A glutamate on one strand of the DUF2283 domain-containing protein from Aerosakkonema marked the spot where the heavy and light chains of the starting antibody Fv met on their target. Around it lay a largely acidic surface with scattered hydrophobic side chains and a proline-glycine loop. All structures and outcomes here were computed by a predictive model, not measured.

Target sequence: MNIHYDPEVDALYIELLPLAPGTAENRELTEDIIADYSADGKLAGLEILDASQVLGEQLQEIIVEDASVGVIHRLALL

Starting design: VH: EVQLVESGGGLVQPGGSLRLSCAASGFTFSDYAMHWVRQAPGKGLEWVASIYPESGATYYADSVKGRFTISADTSKNTAYLQMNSLRAEDTAVYYCARALSAVIPTGMGYWGQGTLVTVSS VL: DIQMTQSPSSLSASVGDRVTITCRASQSIIPYLAWYQQKPGKAPKLLIYSARSLRSGVPSRFSGSRSGTDFTLTISSLQPEDFATYYCQQQKSTPVTFGQGTKVEIK

Co-folded model of the target and the binder:
Amino acid sequence: MNIHYDPEVDALYIELLPLAPGTAENRELTEDIIADYSADGKLAGLEILDASQVLGEQLQEIIVEDASVGVIHRLALL
Amino acid sequence: EVQLVESGGGLVQPGGSLRLSCAASGFTFSDYAMHWVRQAPGKGLEWVASIYPESGATYYADSVKGRFTISADTSKNTAYLQMNSLRAEDTAVYYCARALSAVIPTGMGYWGQGTLVTVSS
Amino acid sequence: DIQMTQSPSSLSASVGDRVTITCRASQSIIPYLAWYQQKPGKAPKLLIYSARSLRSGVPSRFSGSRSGTDFTLTISSLQPEDFATYYCQQQKSTPVTFGQGTKVEIK
């Protein structure tokens, strides 16, 4: 799972599955969140527009909790 | 800084061919969609073709399908538009443009200066 | 194909006026609409992306809005450097299409 932040447009993209550029079927979930589907109907990614306003402090880092071993990973985005 | 420089325009007879080049610098070339957009004298903007260099996907306006071919050479950071079977209505300034963002669809953020193609007897 | 119908085709306004240009898509393009400014002899310049997001470096007097398939570019207080032709453009699907353009002239 890849997370891409583009500071030039303040947008976050979460790549759940590989999808060839230009092939997405885009569906609006909210004003600022777009779901990208593959041609076979699988959710491949999420676009978060205006990400700094939508996510606020949550844009600073990603917290990954592995409850199976009680470990928390913190990954800086900004 | 992002720079796009078109070249290859000129005067050509109907039925002739021309190849336009768009030399790119200041960014990772393969990451961004590249476009050709043309503008006939005194007219509006018309999209011509797009290429996504990473996947190799290409798209064309109906008015140019079968006659024009967009391509990219990532080793040279250059996009091309091969124009065959040219017609008078292909007369225009041809711009190359780069997508603003590599991650979401945002339109064409960077443009070259344009190169003039004149198709006339 | 998605048609972009832009109106008006031209308008005249005075410095300081509020100017509104509209663009209607023939079907849903969600927020994938861009606005461009073009001055004579120059390449177009992207002002607004994703319908309402102002590109960095573009004056705050420019704004974009959306209602369904109707999109609006607003210049809150027209300046002398704003006379130009403005285009909308959808990037939801190929073929990529532009509106016909709106020429803004200063009285």

Binder residues carry VH or VL, and all others belong to the target. Numbering is sequential along each chain, not an antibody scheme.

## Step 1: VH Ser101Glu + VL Tyr32Pro

With VH Ser101Glu + VL Tyr32Pro, predicted target engagement was greatly reduced relative to the start. VH Ser101, in CDR-H3, had hydrogen-bonded to Asp6 and touched Val9. VL Tyr32, in CDR-L1, had hydrogen-bonded to Asn26 and Glu47 while resting against Ile34. The variant could not be placed reliably, so its contacts are unknown. A carboxylate beside Asp6 and the loss of the tyrosine were both plausible costs.

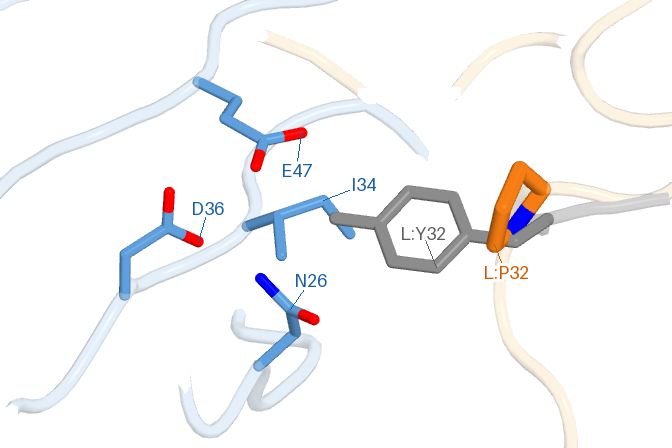
VL Tyr32Pro overlaid on the earlier pose, with the old side chain gray, the new one orange and target Asn26, Ile34, Asp36 and Glu47 blue. These views use one predicted model apiece and draw its polar contacts as dashes; the text follows the consensus of the predictions, so the two can differ.

## Step 2: VH Ser101His

VH Ser101His was predicted to be an affinity-enhancing edit, and it was carried forward. The histidine lay against Asp6 and Val9, giving up serine's hydrogen bond, while neighbouring CDR-H3 residues lost some packing. The larger ring may have covered this patch better, but the contacts alone did not explain the gain.

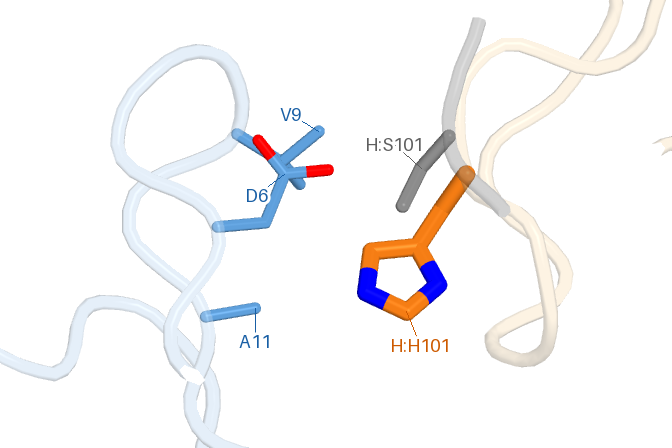
VH Ser101His beside target Asp6, Val9 and Ala11.

## Step 3: VH Tyr59Asn + VL Tyr32Arg

VH Tyr59Asn + VL Tyr32Arg made modelled binding much weaker than in the best design so far. In CDR-H2, the shorter asparagine lost the tyrosine's hydrogen bond to the Gly22 backbone. VL Arg32 formed a salt bridge with Glu47 but let go of Asn26 and Ile34. The new charge pair apparently could not cover the combined losses.

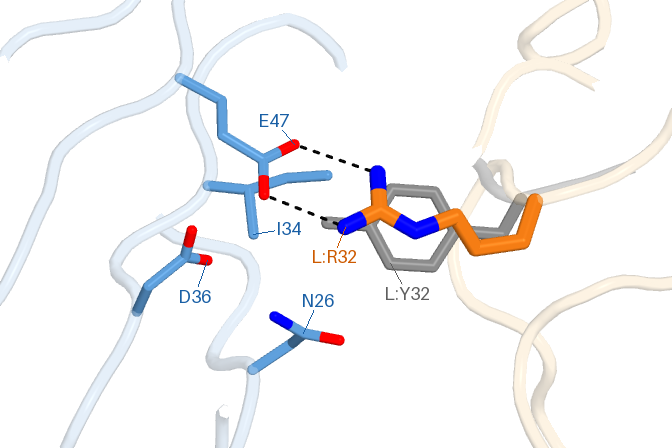
VL Tyr32Arg among target Asn26, Ile34, Asp36 and Glu47.

## Step 4: VH Pro105Gln

After VH Pro105Gln, the predicted interaction was essentially undisturbed. This CDR-H3 proline had only grazed Asn26 and Glu47, and glutamine found no lasting partner. Little was lost or gained, and the proline stayed.

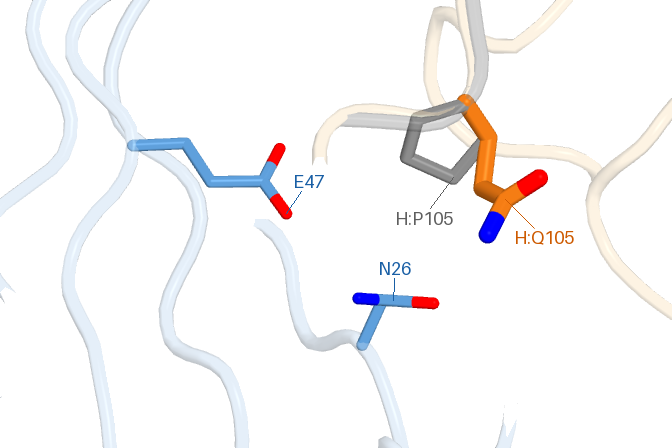
VH Pro105Gln near target Asn26 and Glu47.

## Step 5: VH Leu100Pro + VL Arg52Gly

The binder was modified through VH Leu100Pro + VL Arg52Gly, and its computed affinity fell sharply. Proline kept the leucine's contact with Val9, but glycine erased the CDR-L2 salt bridges to Glu31 and Asp32. New contacts elsewhere, including VL Ser56 with Glu8, did not compensate. Losing a positive charge facing that acidic loop was a likely cause, although proline may also have strained CDR-H3.

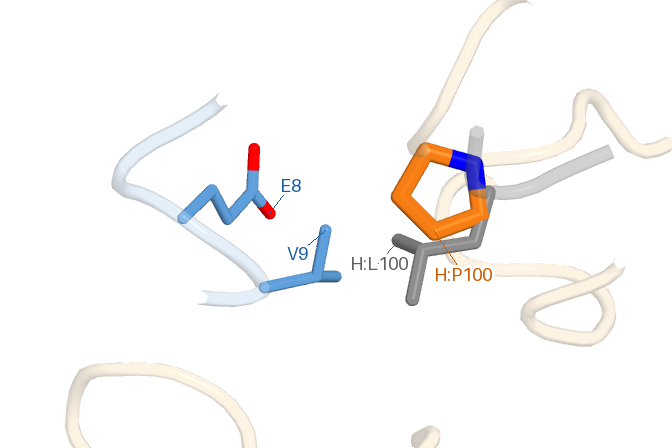
VH Leu100Pro beside target Glu8 and Val9.

## Step 6: VH Pro105Phe + VL Ser50Arg

The effect of VH Pro105Phe + VL Ser50Arg was a large drop in predicted engagement. Both original residues had sat at the edge of contact, the proline by Asn26 and Glu47 and the CDR-L2 serine by Leu49. No dependable bound arrangement emerged, so crowding by the bulkier replacements is only a guess.

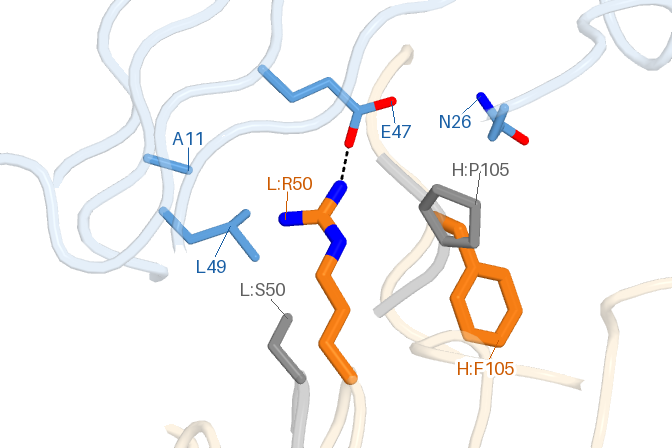
VH Pro105Phe + VL Ser50Arg with target Ala11, Asn26, Glu47 and Leu49.

## Step 7: VL Tyr32Lys + VL Arg55His

VL Tyr32Lys + VL Arg55His was strongly affinity-reducing in the model. Like arginine before it, lysine paired with Glu47 without reproducing the tyrosine's contacts with Asn26 and Ile34. In CDR-L2, VL His55 lost the arginine's salt bridge to Glu8. Every replacement of VL Tyr32 had fared badly, suggesting that its ring and hydroxyl suited this spot, though each came with a second edit.

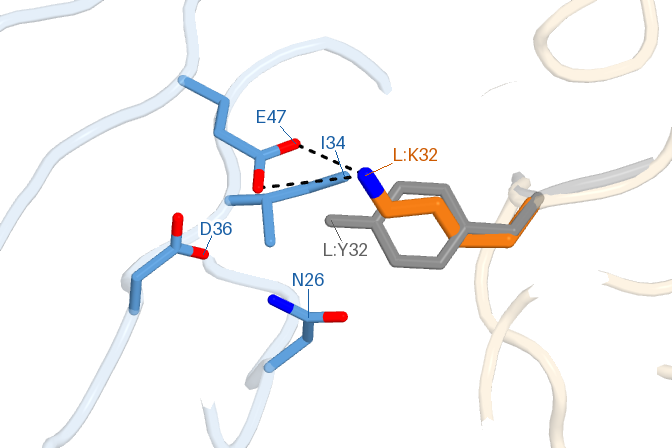
VL Tyr32Lys among target Asn26, Ile34, Asp36 and Glu47.

## Step 8: VL Ser50Leu

VL Ser50Leu made predicted binding weaker. Leucine packed against Leu49, which serine had merely brushed, so the contact looked favourable and did not account for the result. Perhaps the position had little room for a larger side chain, which would also fit the earlier arginine variant.

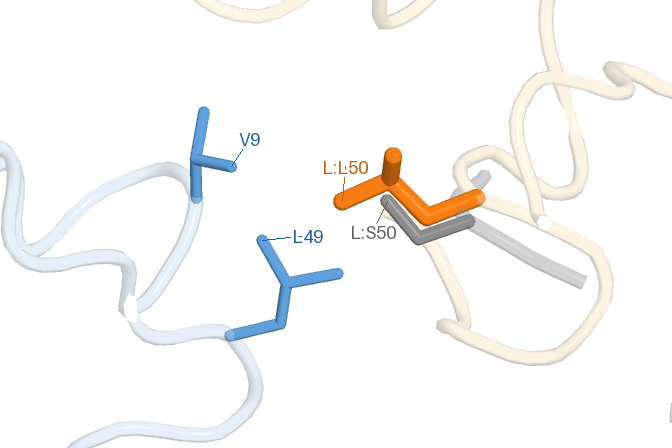
VL Ser50Leu near target Val9 and Leu49.

## Step 9: VH Pro105Lys + VL Lys92Tyr

With VH Pro105Lys + VL Lys92Tyr, the modelled interaction was reinforced, and both edits were kept. VH Lys105 hydrogen-bonded to Asn26, which neither proline nor glutamine had done, and its charge plausibly suited the acidic surroundings. VL Tyr92, in CDR-L3, skimmed Asn26 just as lysine had. Farther away, VH Glu54 gained packing on Pro21, and VH Ser55 bonded to that proline's backbone. The new lysine offered the clearest explanation, but neither edit was tested alone.

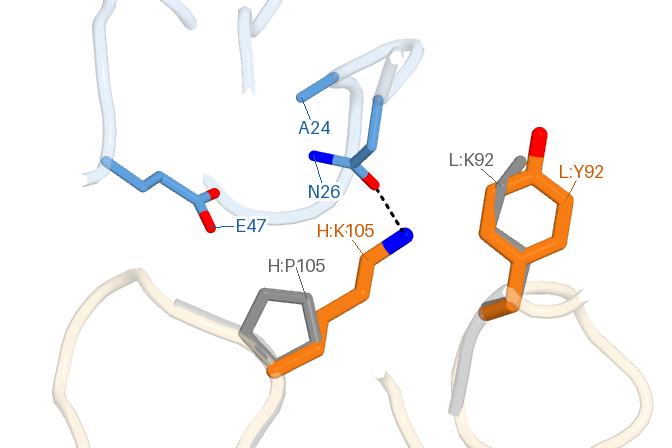
VH Pro105Lys + VL Lys92Tyr with target Ala24, Asn26 and Glu47.

## Step 10: VH Ala57Ile + VL Pro31Val

When the binder took on VH Ala57Ile + VL Pro31Val, its predicted affinity rose, making this the best design so far. In CDR-H2, alanine had hardly reached Pro21, whereas isoleucine settled against Thr23. VL Val31 made only glancing contacts where proline had packed on Ile34, and VL Tyr32 also slipped off Ile34. The added heavy-chain packing may have outweighed the looser light-chain fit, though the contributions could not be separated.

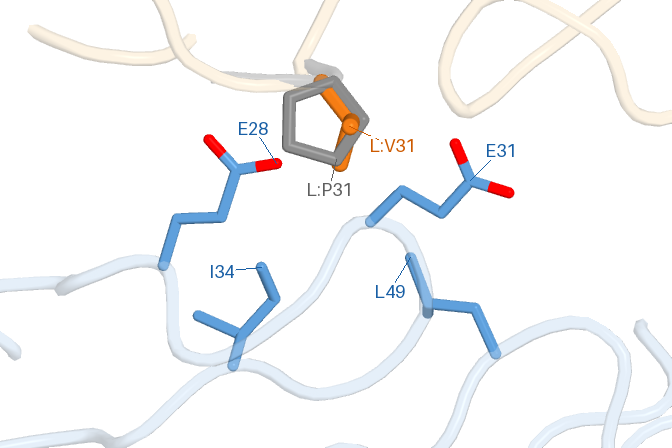
VL Pro31Val near target Glu28, Glu31, Ile34 and Leu49.

## Step 11: VH Ile104Ala

VH Ile104Ala left computed engagement far below that of the best design so far. The CDR-H3 isoleucine had lain across Glu47 and Leu49, which alanine scarcely reached. As a lone edit, this was good evidence that nonpolar bulk against that strand mattered to the prediction.

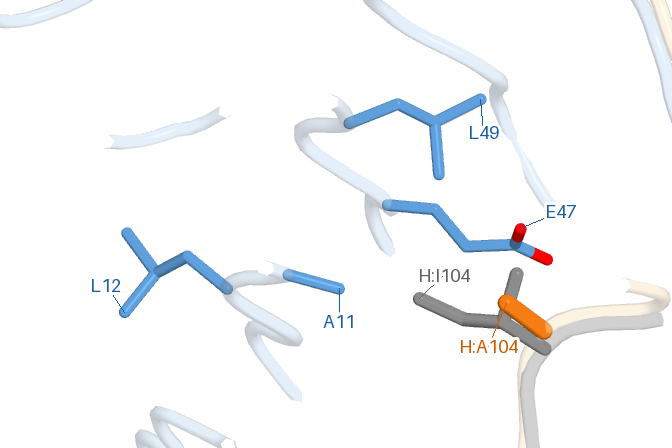
VH Ile104Ala beside target Ala11, Leu12, Glu47 and Leu49.

## Step 12: VH Ser55Gly + VH Ile57Val

VH Ser55Gly + VH Ile57Val was predicted to be roughly affinity-neutral and was not adopted. Glycine gave up serine's packing on Ala20 and Pro21 along with its backbone hydrogen bond, while valine still met Thr23. The serine contacts therefore seemed dispensable, at least with a branched hydrophobic residue remaining at VH 57.

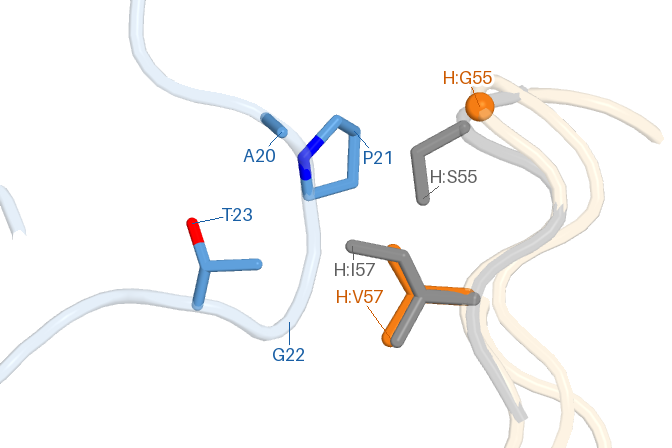
VH Ser55Gly + VH Ile57Val along target Ala20, Pro21, Gly22 and Thr23.

## Step 13: VH Glu54Asp + VH Val103Ser

VH Glu54Asp + VH Val103Ser made expected binding weaker. The shorter aspartate drew back from Pro21, and VH Ile57 lost Thr23. In CDR-H3, serine still touched Tyr13 but offered its ring less nonpolar surface than valine had. Either edit could have caused the decline.

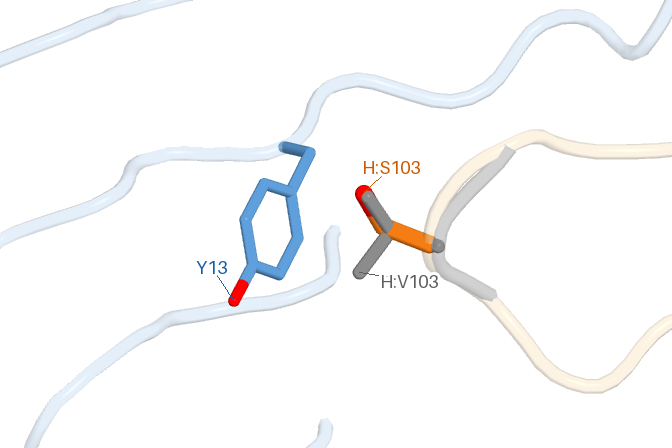
VH Val103Ser beside target Tyr13.

## Step 14: VH Tyr52Ser

Due to VH Tyr52Ser, the predicted interaction was undermined. The CDR-H2 ring had covered Pro21 and Gly22, while serine only brushed Pro21. VH Glu54, VH Ser55 and VH Ile57 also lost contacts, suggesting that the tyrosine helped seat the whole CDR against this target loop.

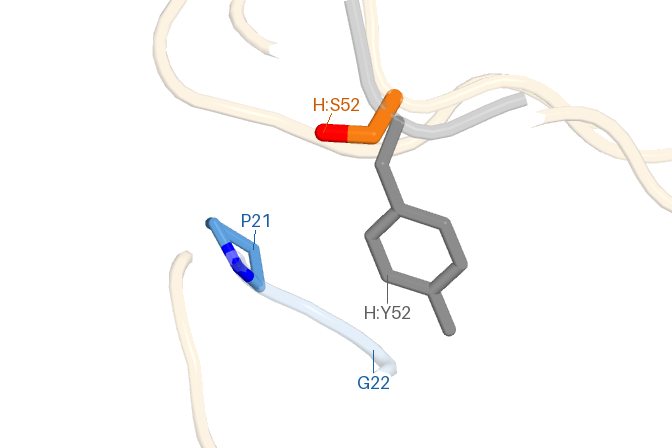
VH Tyr52Ser beside target Pro21 and Gly22.

## Step 15: VH Tyr59Val + VL Tyr49Arg

With the binder altered by VH Tyr59Val + VL Tyr49Arg, modelled affinity fell. Arginine at this VL framework position preserved the packing on Val9 and the hydrogen bond to its backbone. Valine could not bond to Gly22, and VH Ile57 again left Thr23. Together with step 3, this pointed toward VH Tyr59 without isolating it.

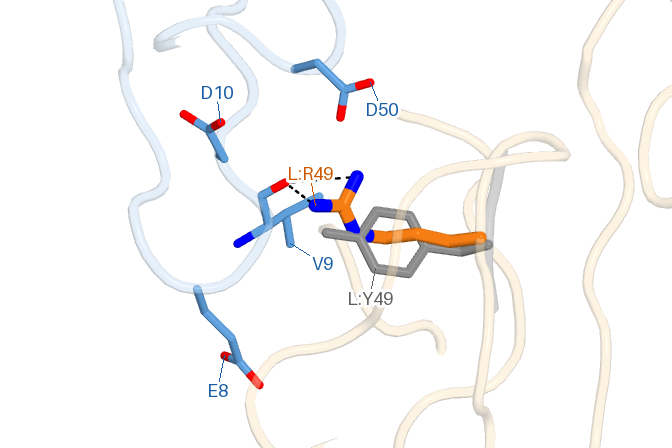
VL Tyr49Arg among target Glu8, Val9, Asp10 and Asp50.

## Step 16: VH His101Ser + VH Lys105Pro

VH His101Ser + VH Lys105Pro, which restored two starting residues, reduced predicted engagement. Serine regained its hydrogen bond to Asp6 and nearby CDR-H3 packing returned, but proline lost the bond to Asn26. The result agreed with steps 2 and 9, and showed that recovering contacts need not improve a design.

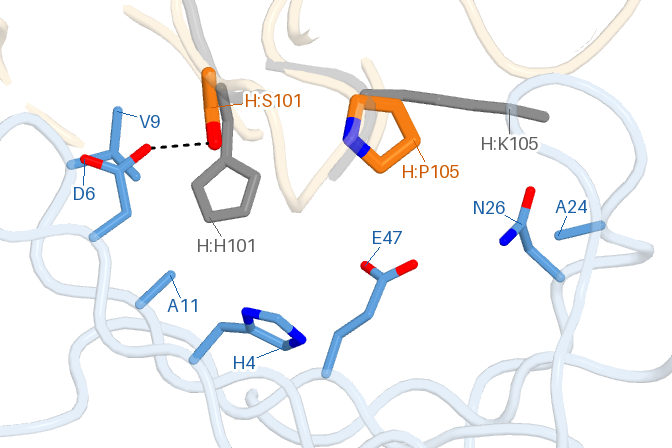
VH His101Ser + VH Lys105Pro with target residues including Asp6, Val9, Asn26 and Glu47.

## Step 17: VH His101Lys + VH Ile104Arg

VH His101Lys + VH Ile104Arg was computed to be strongly affinity-reducing. Lysine formed salt bridges with Asp6 and Glu8, and arginine paired with Glu47. However, the isoleucine's packing on Leu49 vanished, and CDR-H2 lost contacts with Pro21 and Thr23. Consistent with step 11, matching charges seemed a poor substitute for hydrophobic fit, though the lysine may have shared the blame.

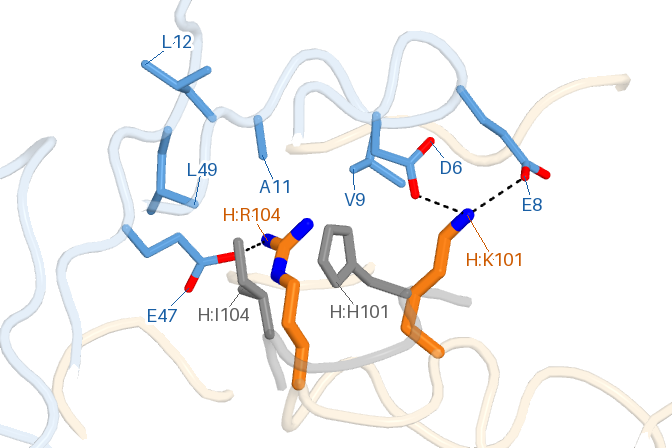
VH His101Lys + VH Ile104Arg with target residues including Asp6, Glu8, Glu47 and Leu49.

## The resulting design

The best design overall came from step 10 and was predicted to bind far better than the start. It carried VH Ala57Ile + VH Ser101His + VH Pro105Lys + VL Pro31Val + VL Lys92Tyr, and its interface was modelled with confidence.

Final design: VH: EVQLVESGGGLVQPGGSLRLSCAASGFTFSDYAMHWVRQAPGKGLEWVASIYPESGITYYADSVKGRFTISADTSKNTAYLQMNSLRAEDTAVYYCARALHAVIKTGMGYWGQGTLVTVSS VL: DIQMTQSPSSLSASVGDRVTITCRASQSIIVYLAWYQQKPGKAPKLLIYSARSLRSGVPSRFSGSRSGTDFTLTISSLQPEDFATYYCQQQYSTPVTFGQGTKVEIK

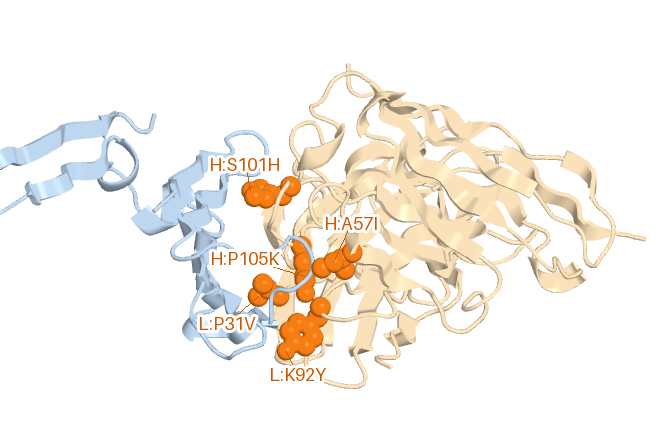
The final complex, with the target pale blue, the binder pale orange and side chains that differ from the start as orange spheres.

The predictions favour a substantial hydrophobic residue at VH 104 against Glu47 and Leu49, an aromatic ring at VH 52 over Pro21 and Gly22, and histidine over serine at VH 101. Each of those rests on a single edit. Paired edits lend softer support to hydrogen-bonding tyrosines at VL 32 and VH 59, a branched nonpolar residue at VH 57 for Thr23, lysine at VH 105 for Asn26, and arginine at VL 52 facing Glu31, Asp32 and Asp50.

They argue against enlarging VL Ser50, trimming the main packing residues, or trading those residues for lysine or arginine just because the target is acidic. Positive charge fared best where it added a contact without displacing a well-fitted ring or hydrophobic side chain.